Biochemist: The target is a bacterial globin.

Target sequence: MELSDEQKELFASYRVGDTQYQLAGGEEGCFKLANDFYDQMETLEETQHILSLHPNNLEESRDKLARFLCFYLNGPHLYQEKYGNIQLGAAHAHIPIGSAERDAWLFCMARALDAQPWDQNFKEFLFIRFQTPAHRIQNRP

Starting nanobody, numbered sequentially: QLQLVESGGGLVQAGGSMRLSCAASRNVRYYETGWHRQAPGKQRELVAKIVLIAIDYADSVKGRFTISRDNTKNTVYLQMNSLKVEDTAVYYCAARLSEGGPPYWGQGTQVTVSS

This is the structural model for those sequences.
Amino acid sequence: MELSDEQKELFASYRVGDTQYQLAGGEEGCFKLANDFYDQMETLEETQHILSLHPNNLEESRDKLARFLCFYLNGPHLYQEKYGNIQLGAAHAHIPIGSAERDAWLFCMARALDAQPWDQNFKEFLFIRFQTPAHRIQNRP
Amino acid sequence: QLQLVESGGGLVQAGGSMRLSCAASRNVRYYETGWHRQAPGKQRELVAKIVLIAIDYADSVKGRFTISRDNTKNTVYLQMNSLKVEDTAVYYCAARLSEGGPPYWGQGTQVTVSS
Repeated sequence: MELSDEQKELFASYRVGDTQYQLAGGEEGCFKLANDFYDQMETLEETQHILSLHPNNLEESRDKLARFLCFYLNGPHLYQEKYGNIQLGAAHAHIPIGSAERDAWLFCMARALDAQPWDQNFKEFLFIRFQTPAHRIQNRP
Repeated sequence: QLQLVESGGGLVQAGGSMRLSCAASRNVRYYETGWHRQAPGKQRELVAKIVLIAIDYADSVKGRFTISRDNTKNTVYLQMNSLKVEDTAVYYCAARLSEGGPPYWGQGTQVTVSS
């Protein structure tokens, strides 16, 4: 699978320093993405199963994702400051998470990314990056 | 759920050209989308796929087939040039959100290449 040479150079530029964090609008932008993500999960028929795996009150889930995004995009370690070490696999080991749950999560993220006022190439780059944590938490086929 | 509808198949002489279209019922920008084919008595095989803007082709079609996508129309295309009798198959459009995930499939369109 090959990207164009122009896209390879652009994607490489996103990996420099905290560029992803800054292009996402810093802390405010990461928090907006996390909240838009859970807004999608609450409203879409396709995501009601994965919503049911969350506590009824999503305030902590929103905060955890928002702070994880700051870290994941090479920004401040806001998740670790509040919640301690990030252990995606261990934190989800007690929940059956297969490919259907992973894809529903990615669907929410795709919808949330589409809602952001960011460059389309950057959104596509981030969606590639979000494949990794989505696959890390999967513990069933 | 996501629906995929193929069109553009039919009968074509060897050496000819044909363009297949796959209309998606929603935006597939973030999906891996592509074409597979199944000849009589054979297993379904990948022909071409797009993952975002990255493209792969089966070796047997490189240089003859071109996959493209128009995200404003939610449509994926397969331009097939220099067609051979061995390209005769039912061509299926497929889409999925991640590697290893269950794909959505279209119903298929017949391509028949006559000598």

Structural biologist: Every structure and outcome here is computed; none is measured.

Biochemist: The first round puts phenylalanine in place of the binder's Tyr30 and serine in place of its Gly101. A help, a hindrance, or neither?

Structural biologist: A predicted help, and this variant becomes the reference. The starting design has no reliable placement on the globin. Now Phe30, in CDR1, nestles against target Ala110, Asp114, Lys123, Glu124 and Phe127, while Ser101, in CDR3, hydrogen-bonds to target Arg102 and Asp103. This round alone cannot divide the credit.

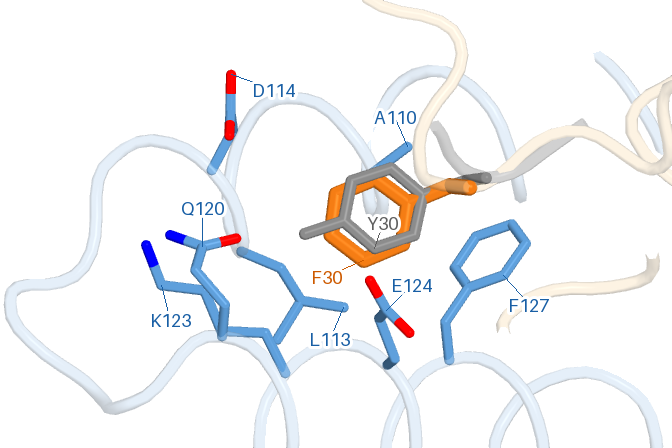
Phenylalanine (orange) in place of Tyr30 (gray), with target residues including Ala110, Asp114 and Phe127 in blue. Throughout, dashed lines are the polar contacts of just the one model drawn; a bond that most other predictions lack is treated as absent in the text.

Biochemist: Rate glycine in place of Ile53, in CDR2: helps, hurts, or neutral?

Structural biologist: It helps in the prediction, and joins the reference. Ile53 lies against target Leu3, Gln7 and Phe11, whereas glycine only grazes Gln7. Elsewhere, binder Leu97 gains contact with target Leu106. Shedding the branched side chain may let the nanobody settle more comfortably.

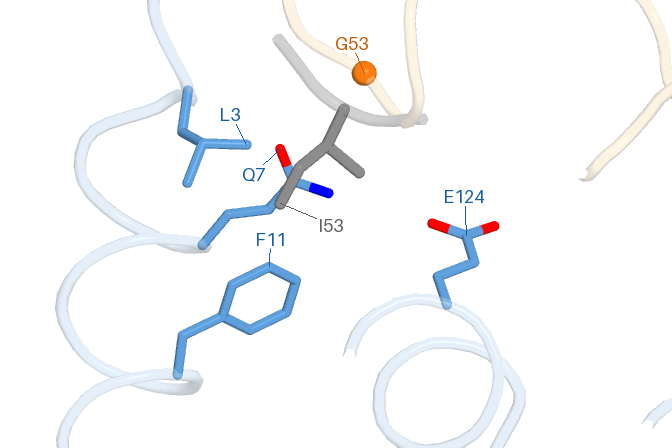
Glycine in place of Ile53, near target Leu3, Gln7 and Phe11.

Biochemist: My budget only covers variants that improve binding. Does tryptophan in place of Val51 qualify?

Structural biologist: It qualifies; predicted binding rises sharply, so the reference takes it on. This CDR2 valine touches only target Met1, while tryptophan also reaches Gln131. The large ring probably fills space that valine cannot, outweighing a lost hydrogen bond between binder Arg29 and target Gln120.

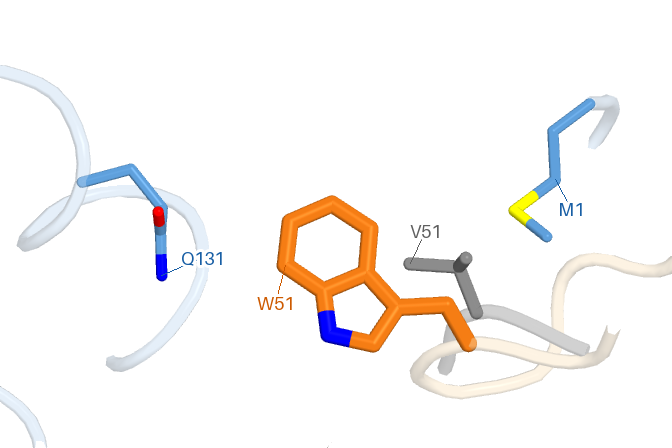
Tryptophan in place of Val51, with target Met1 and Gln131.

Biochemist: In what direction, if any, does tyrosine in place of Arg29 move binding?

Structural biologist: Steeply downward, as modelled, so the reference stands. Arg29, in CDR1, forms a salt bridge with target Asp114. With tyrosine, the nanobody has no dependable placement, plausibly because a neutral ring cannot replace that charge pairing.

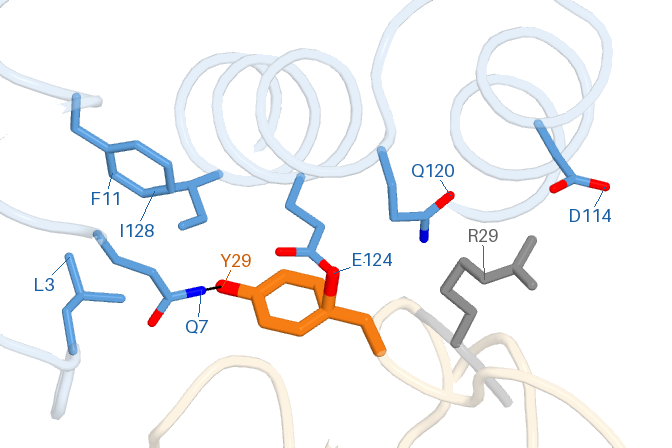
Tyrosine in place of Arg29, with target residues including Asp114, Gln120 and Glu124.

Biochemist: Does serine in place of Phe30 strengthen the binder's hold?

Structural biologist: No, computed binding gets much weaker. In the reference, Phe30 covers a helical patch of target Ala110, Leu113, Asp114, Lys123, Glu124 and Phe127. The serine variant cannot be placed with confidence; a small polar group presumably leaves that patch bare.

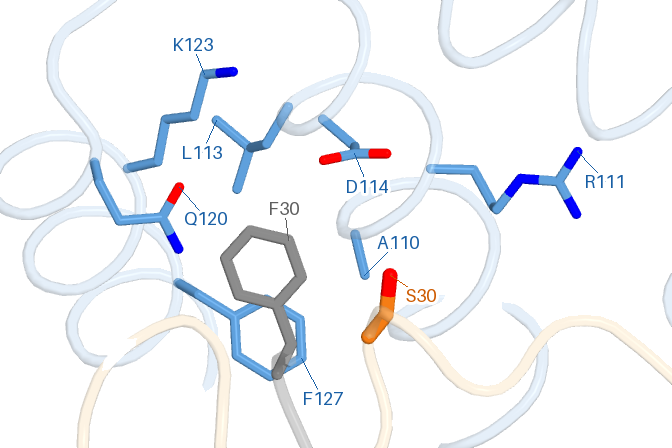
Serine in place of Phe30, with target residues including Ala110, Leu113 and Phe127.

Biochemist: What is your verdict on histidine in place of Arg26 together with phenylalanine in place of Tyr31, both in CDR1?

Structural biologist: A hindrance, by prediction. Arg26 makes a salt bridge with target Glu46 and leans on Phe107, although it sits near the target's like-charged Arg111. Histidine offers only a hydrogen bond to Glu46. Phe31 meets target Phe107 more fully than tyrosine does, and binder Trp51 reaches target Ile128, but binder Asp56 leaves target Met1. The lost salt bridge may matter, though neither substitution is isolated.

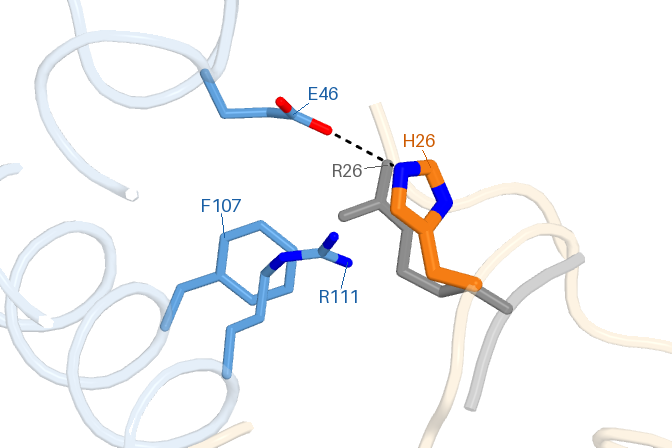
Histidine in place of Arg26, with target Glu46, Phe107 and Arg111.

Biochemist: How do you rate arginine in place of Phe30?

Structural biologist: It hurts predicted binding badly. Arginine still touches target Ala110 and Phe127 and forms a salt bridge with Asp114, but gives up Leu113, Lys123 and Glu124. Binder Asn27 and Arg29 also lose their bonds to Asp114, so the newcomer seems to compete for an acid that already has partners. New contacts from binder Glu32 to target Met1 and binder Trp51 to target Ile128 do not compensate.

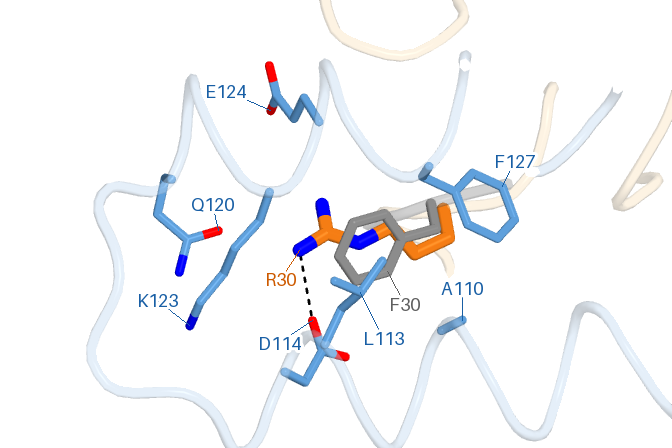
Arginine in place of Phe30, with target residues including Ala110, Asp114 and Phe127.

Biochemist: Does asparagine in place of Leu52 earn a share of my budget?

Structural biologist: It doesn't; expected binding goes down. Leu52, in CDR2, rests on target Glu124, Phe127 and Ile128. Asparagine loses Phe127, although binder Arg29 regains its hydrogen bond to target Gln120. A polar amide probably suits this largely greasy helix face less well.

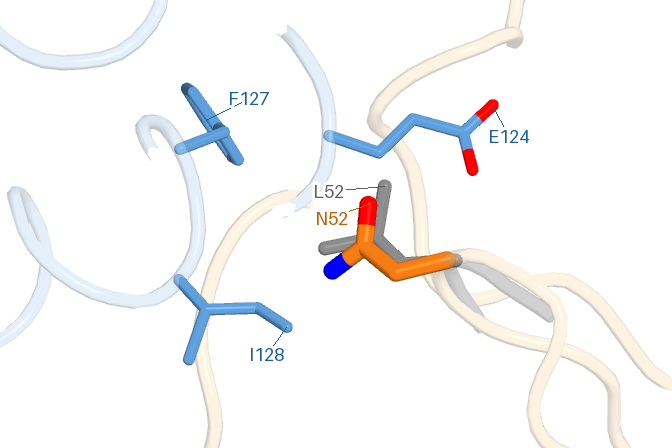
Asparagine in place of Leu52, with target Glu124, Phe127 and Ile128.

Biochemist: Which way does binding move with phenylalanine in place of Ala54?

Structural biologist: Downward, in the prediction. This CDR2 alanine sits against target Met1 and Leu3, and phenylalanine adds Glu2 and Ile128. The contacts don't explain the decline, but they show that touching more of the target need not help.

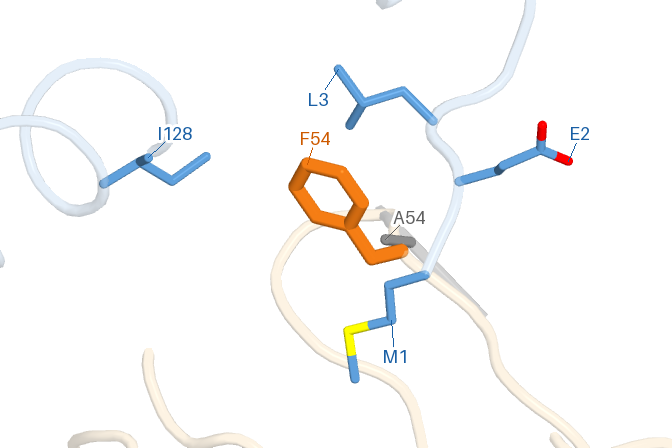
Phenylalanine in place of Ala54, with target Met1, Glu2, Leu3 and Ile128.

Biochemist: Does threonine in place of Trp51 tighten the binder's grip?

Structural biologist: No, modelled binding weakens. Threonine keeps target Met1 but loses Gln131. It is about the size of the earlier valine, which supports the idea that this position rewards reach.

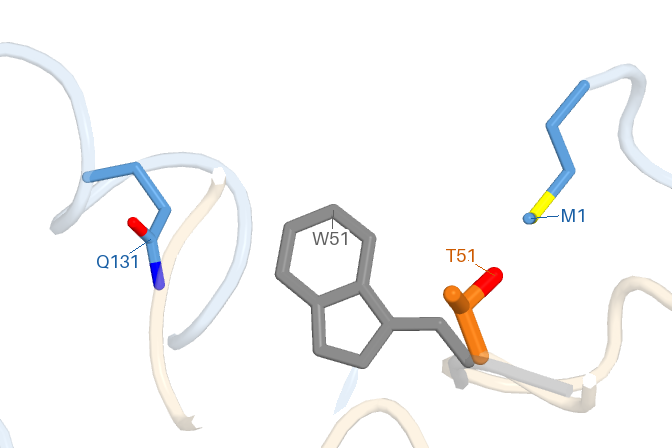
Threonine in place of Trp51, with target Met1 and Gln131.

Biochemist: Is putting glycine back in place of Ser101 a help, a hindrance, or neither?

Structural biologist: A predicted hindrance. Serine's hydrogen bonds to target Arg102 and Asp103 give way to a glancing contact with Arg102. Binder Ser98 takes over those partners but abandons target Gln131 and His135. This round isolates Ser101's contribution, and suggests that CDR3 needs both serines to hold both sites.

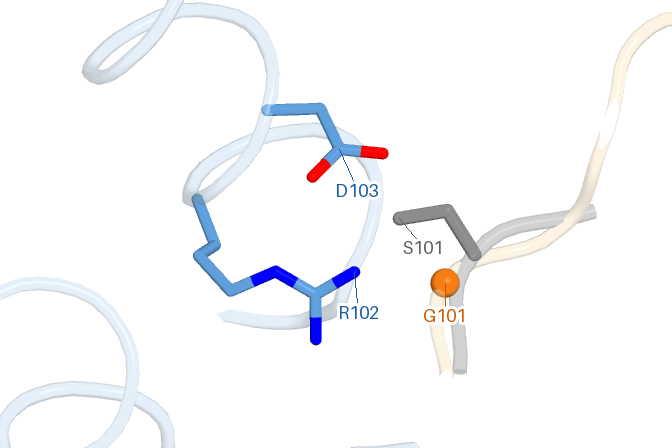
Glycine in place of Ser101, with target Arg102 and Asp103.

Biochemist: Rate methionine in place of Tyr31.

Structural biologist: It hurts computed binding severely. Tyr31 only brushes target Phe107, and methionine makes no lasting contact. Binder Arg26 loses target Phe107 and binder Phe30 loses target Leu113, while binder Leu97 gains target Asp103. Direct contact hardly explains so large a drop; perhaps the ring braces CDR1.

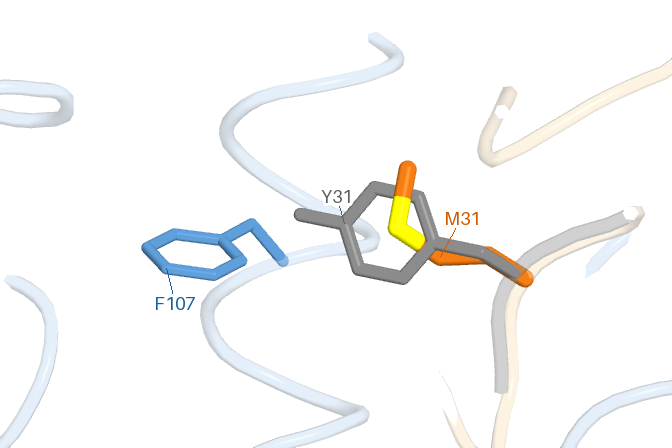
Methionine in place of Tyr31, with target Phe107.

Biochemist: Does glycine in place of Arg29, with arginine in place of Ser101, qualify for my budget?

Structural biologist: It doesn't; predicted binding falls a long way, and no trustworthy arrangement emerges. The pair removes the side chains that bond to target Asp114 at one site and Arg102 and Asp103 at the other. The new arginine might also repel target Arg102, but the blame cannot be apportioned.

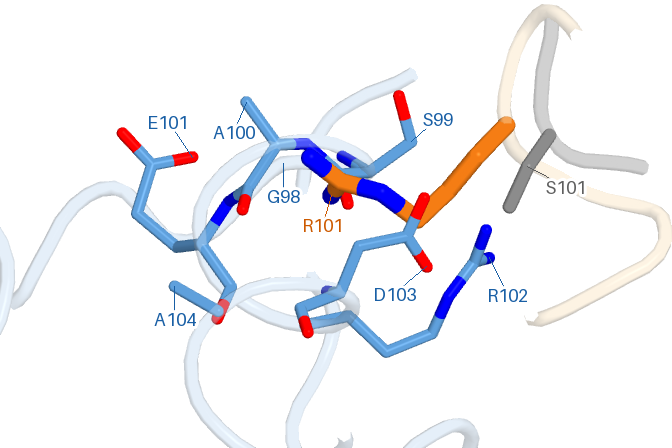
Arginine in place of binder Ser101, overlaid on the reference's pose, near target Glu101, Arg102 and Asp103.

Biochemist: Where does proline in place of Gly100 take binding?

Structural biologist: Far downward, as modelled. This CDR3 glycine skims target Arg102, and proline skims His135 as well. Binder Arg29, Glu32 and Trp51 gain contacts with target Gln120, Met1 and Ile128 respectively, but binder Leu97 loses its backbone hydrogen bond to target Gln131. Proline's rigid ring may forbid a loop shape that glycine allows.

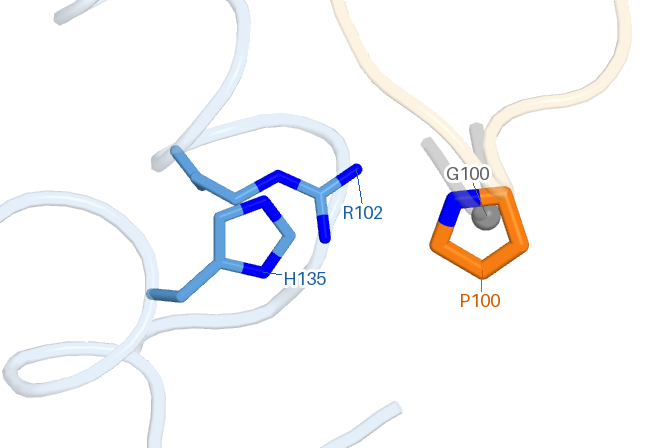
Proline in place of Gly100, with target Arg102 and His135.

Biochemist: Does lysine in place of Arg26, with tyrosine in place of Phe30, strengthen the hold?

Structural biologist: No, predicted binding stays roughly where it is, and the reference is unchanged. Lysine keeps the salt bridge to target Glu46 but loses Phe107. Tyrosine retains target Ala110, Asp114, Glu124 and Phe127, trading Leu113 and Lys123 for hydrogen bonds to Asp114 and Gln120. Preserving the charge and the ring seems sufficient, though opposing effects could be cancelling.

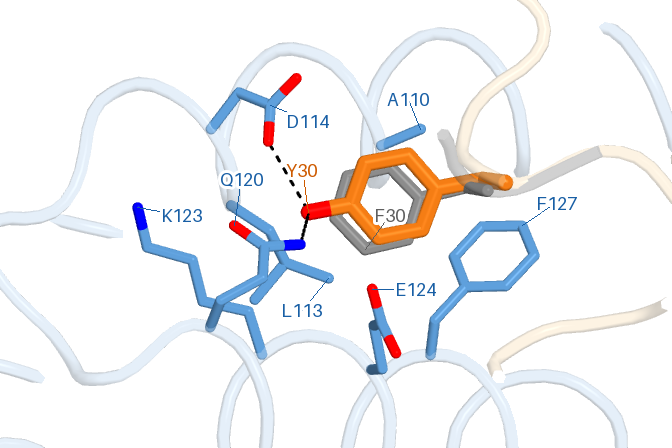
Tyrosine in place of Phe30, with target residues including Asp114, Gln120 and Phe127.

Biochemist: Which variant ranks highest overall?

Structural biologist: The one carrying Phe30, Trp51, Gly53 and Ser101. It ranks far above the start, and its interface is predicted with moderate confidence.

Its sequence: QLQLVESGGGLVQAGGSMRLSCAASRNVRFYETGWHRQAPGKQRELVAKIWLGAIDYADSVKGRFTISRDNTKNTVYLQMNSLKVEDTAVYYCAARLSEGSPPYWGQGTQVTVSS

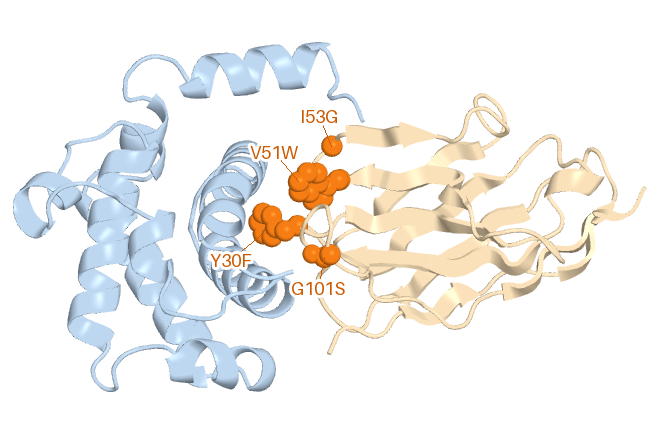
The whole final complex, with the target pale blue, the binder pale orange and side chains that differ from the start as orange spheres.

Biochemist: So what does this target want from a binder?

Structural biologist: In CDR1, the predictions favor an aromatic ring at position 30 against target Ala110 and Phe127, and positive side chains at 26 and 29 for target Glu46 and Asp114, with Tyr31 retained as a possible brace. In CDR2, they favor a large ring at 51 spanning target Met1 and Gln131, a hydrophobic residue at 52, and small ones at 53 and 54. In CDR3, they favor Leu97 against target Leu106, Phe107 and Phe127, with small hydrogen-bonding side chains at 98 and 101.

They argue against removing the binder's Arg29, putting serine or arginine at 30 or methionine at 31, shrinking 51, making 52 polar, adding bulk at 53 or 54, and stiffening 100 with proline.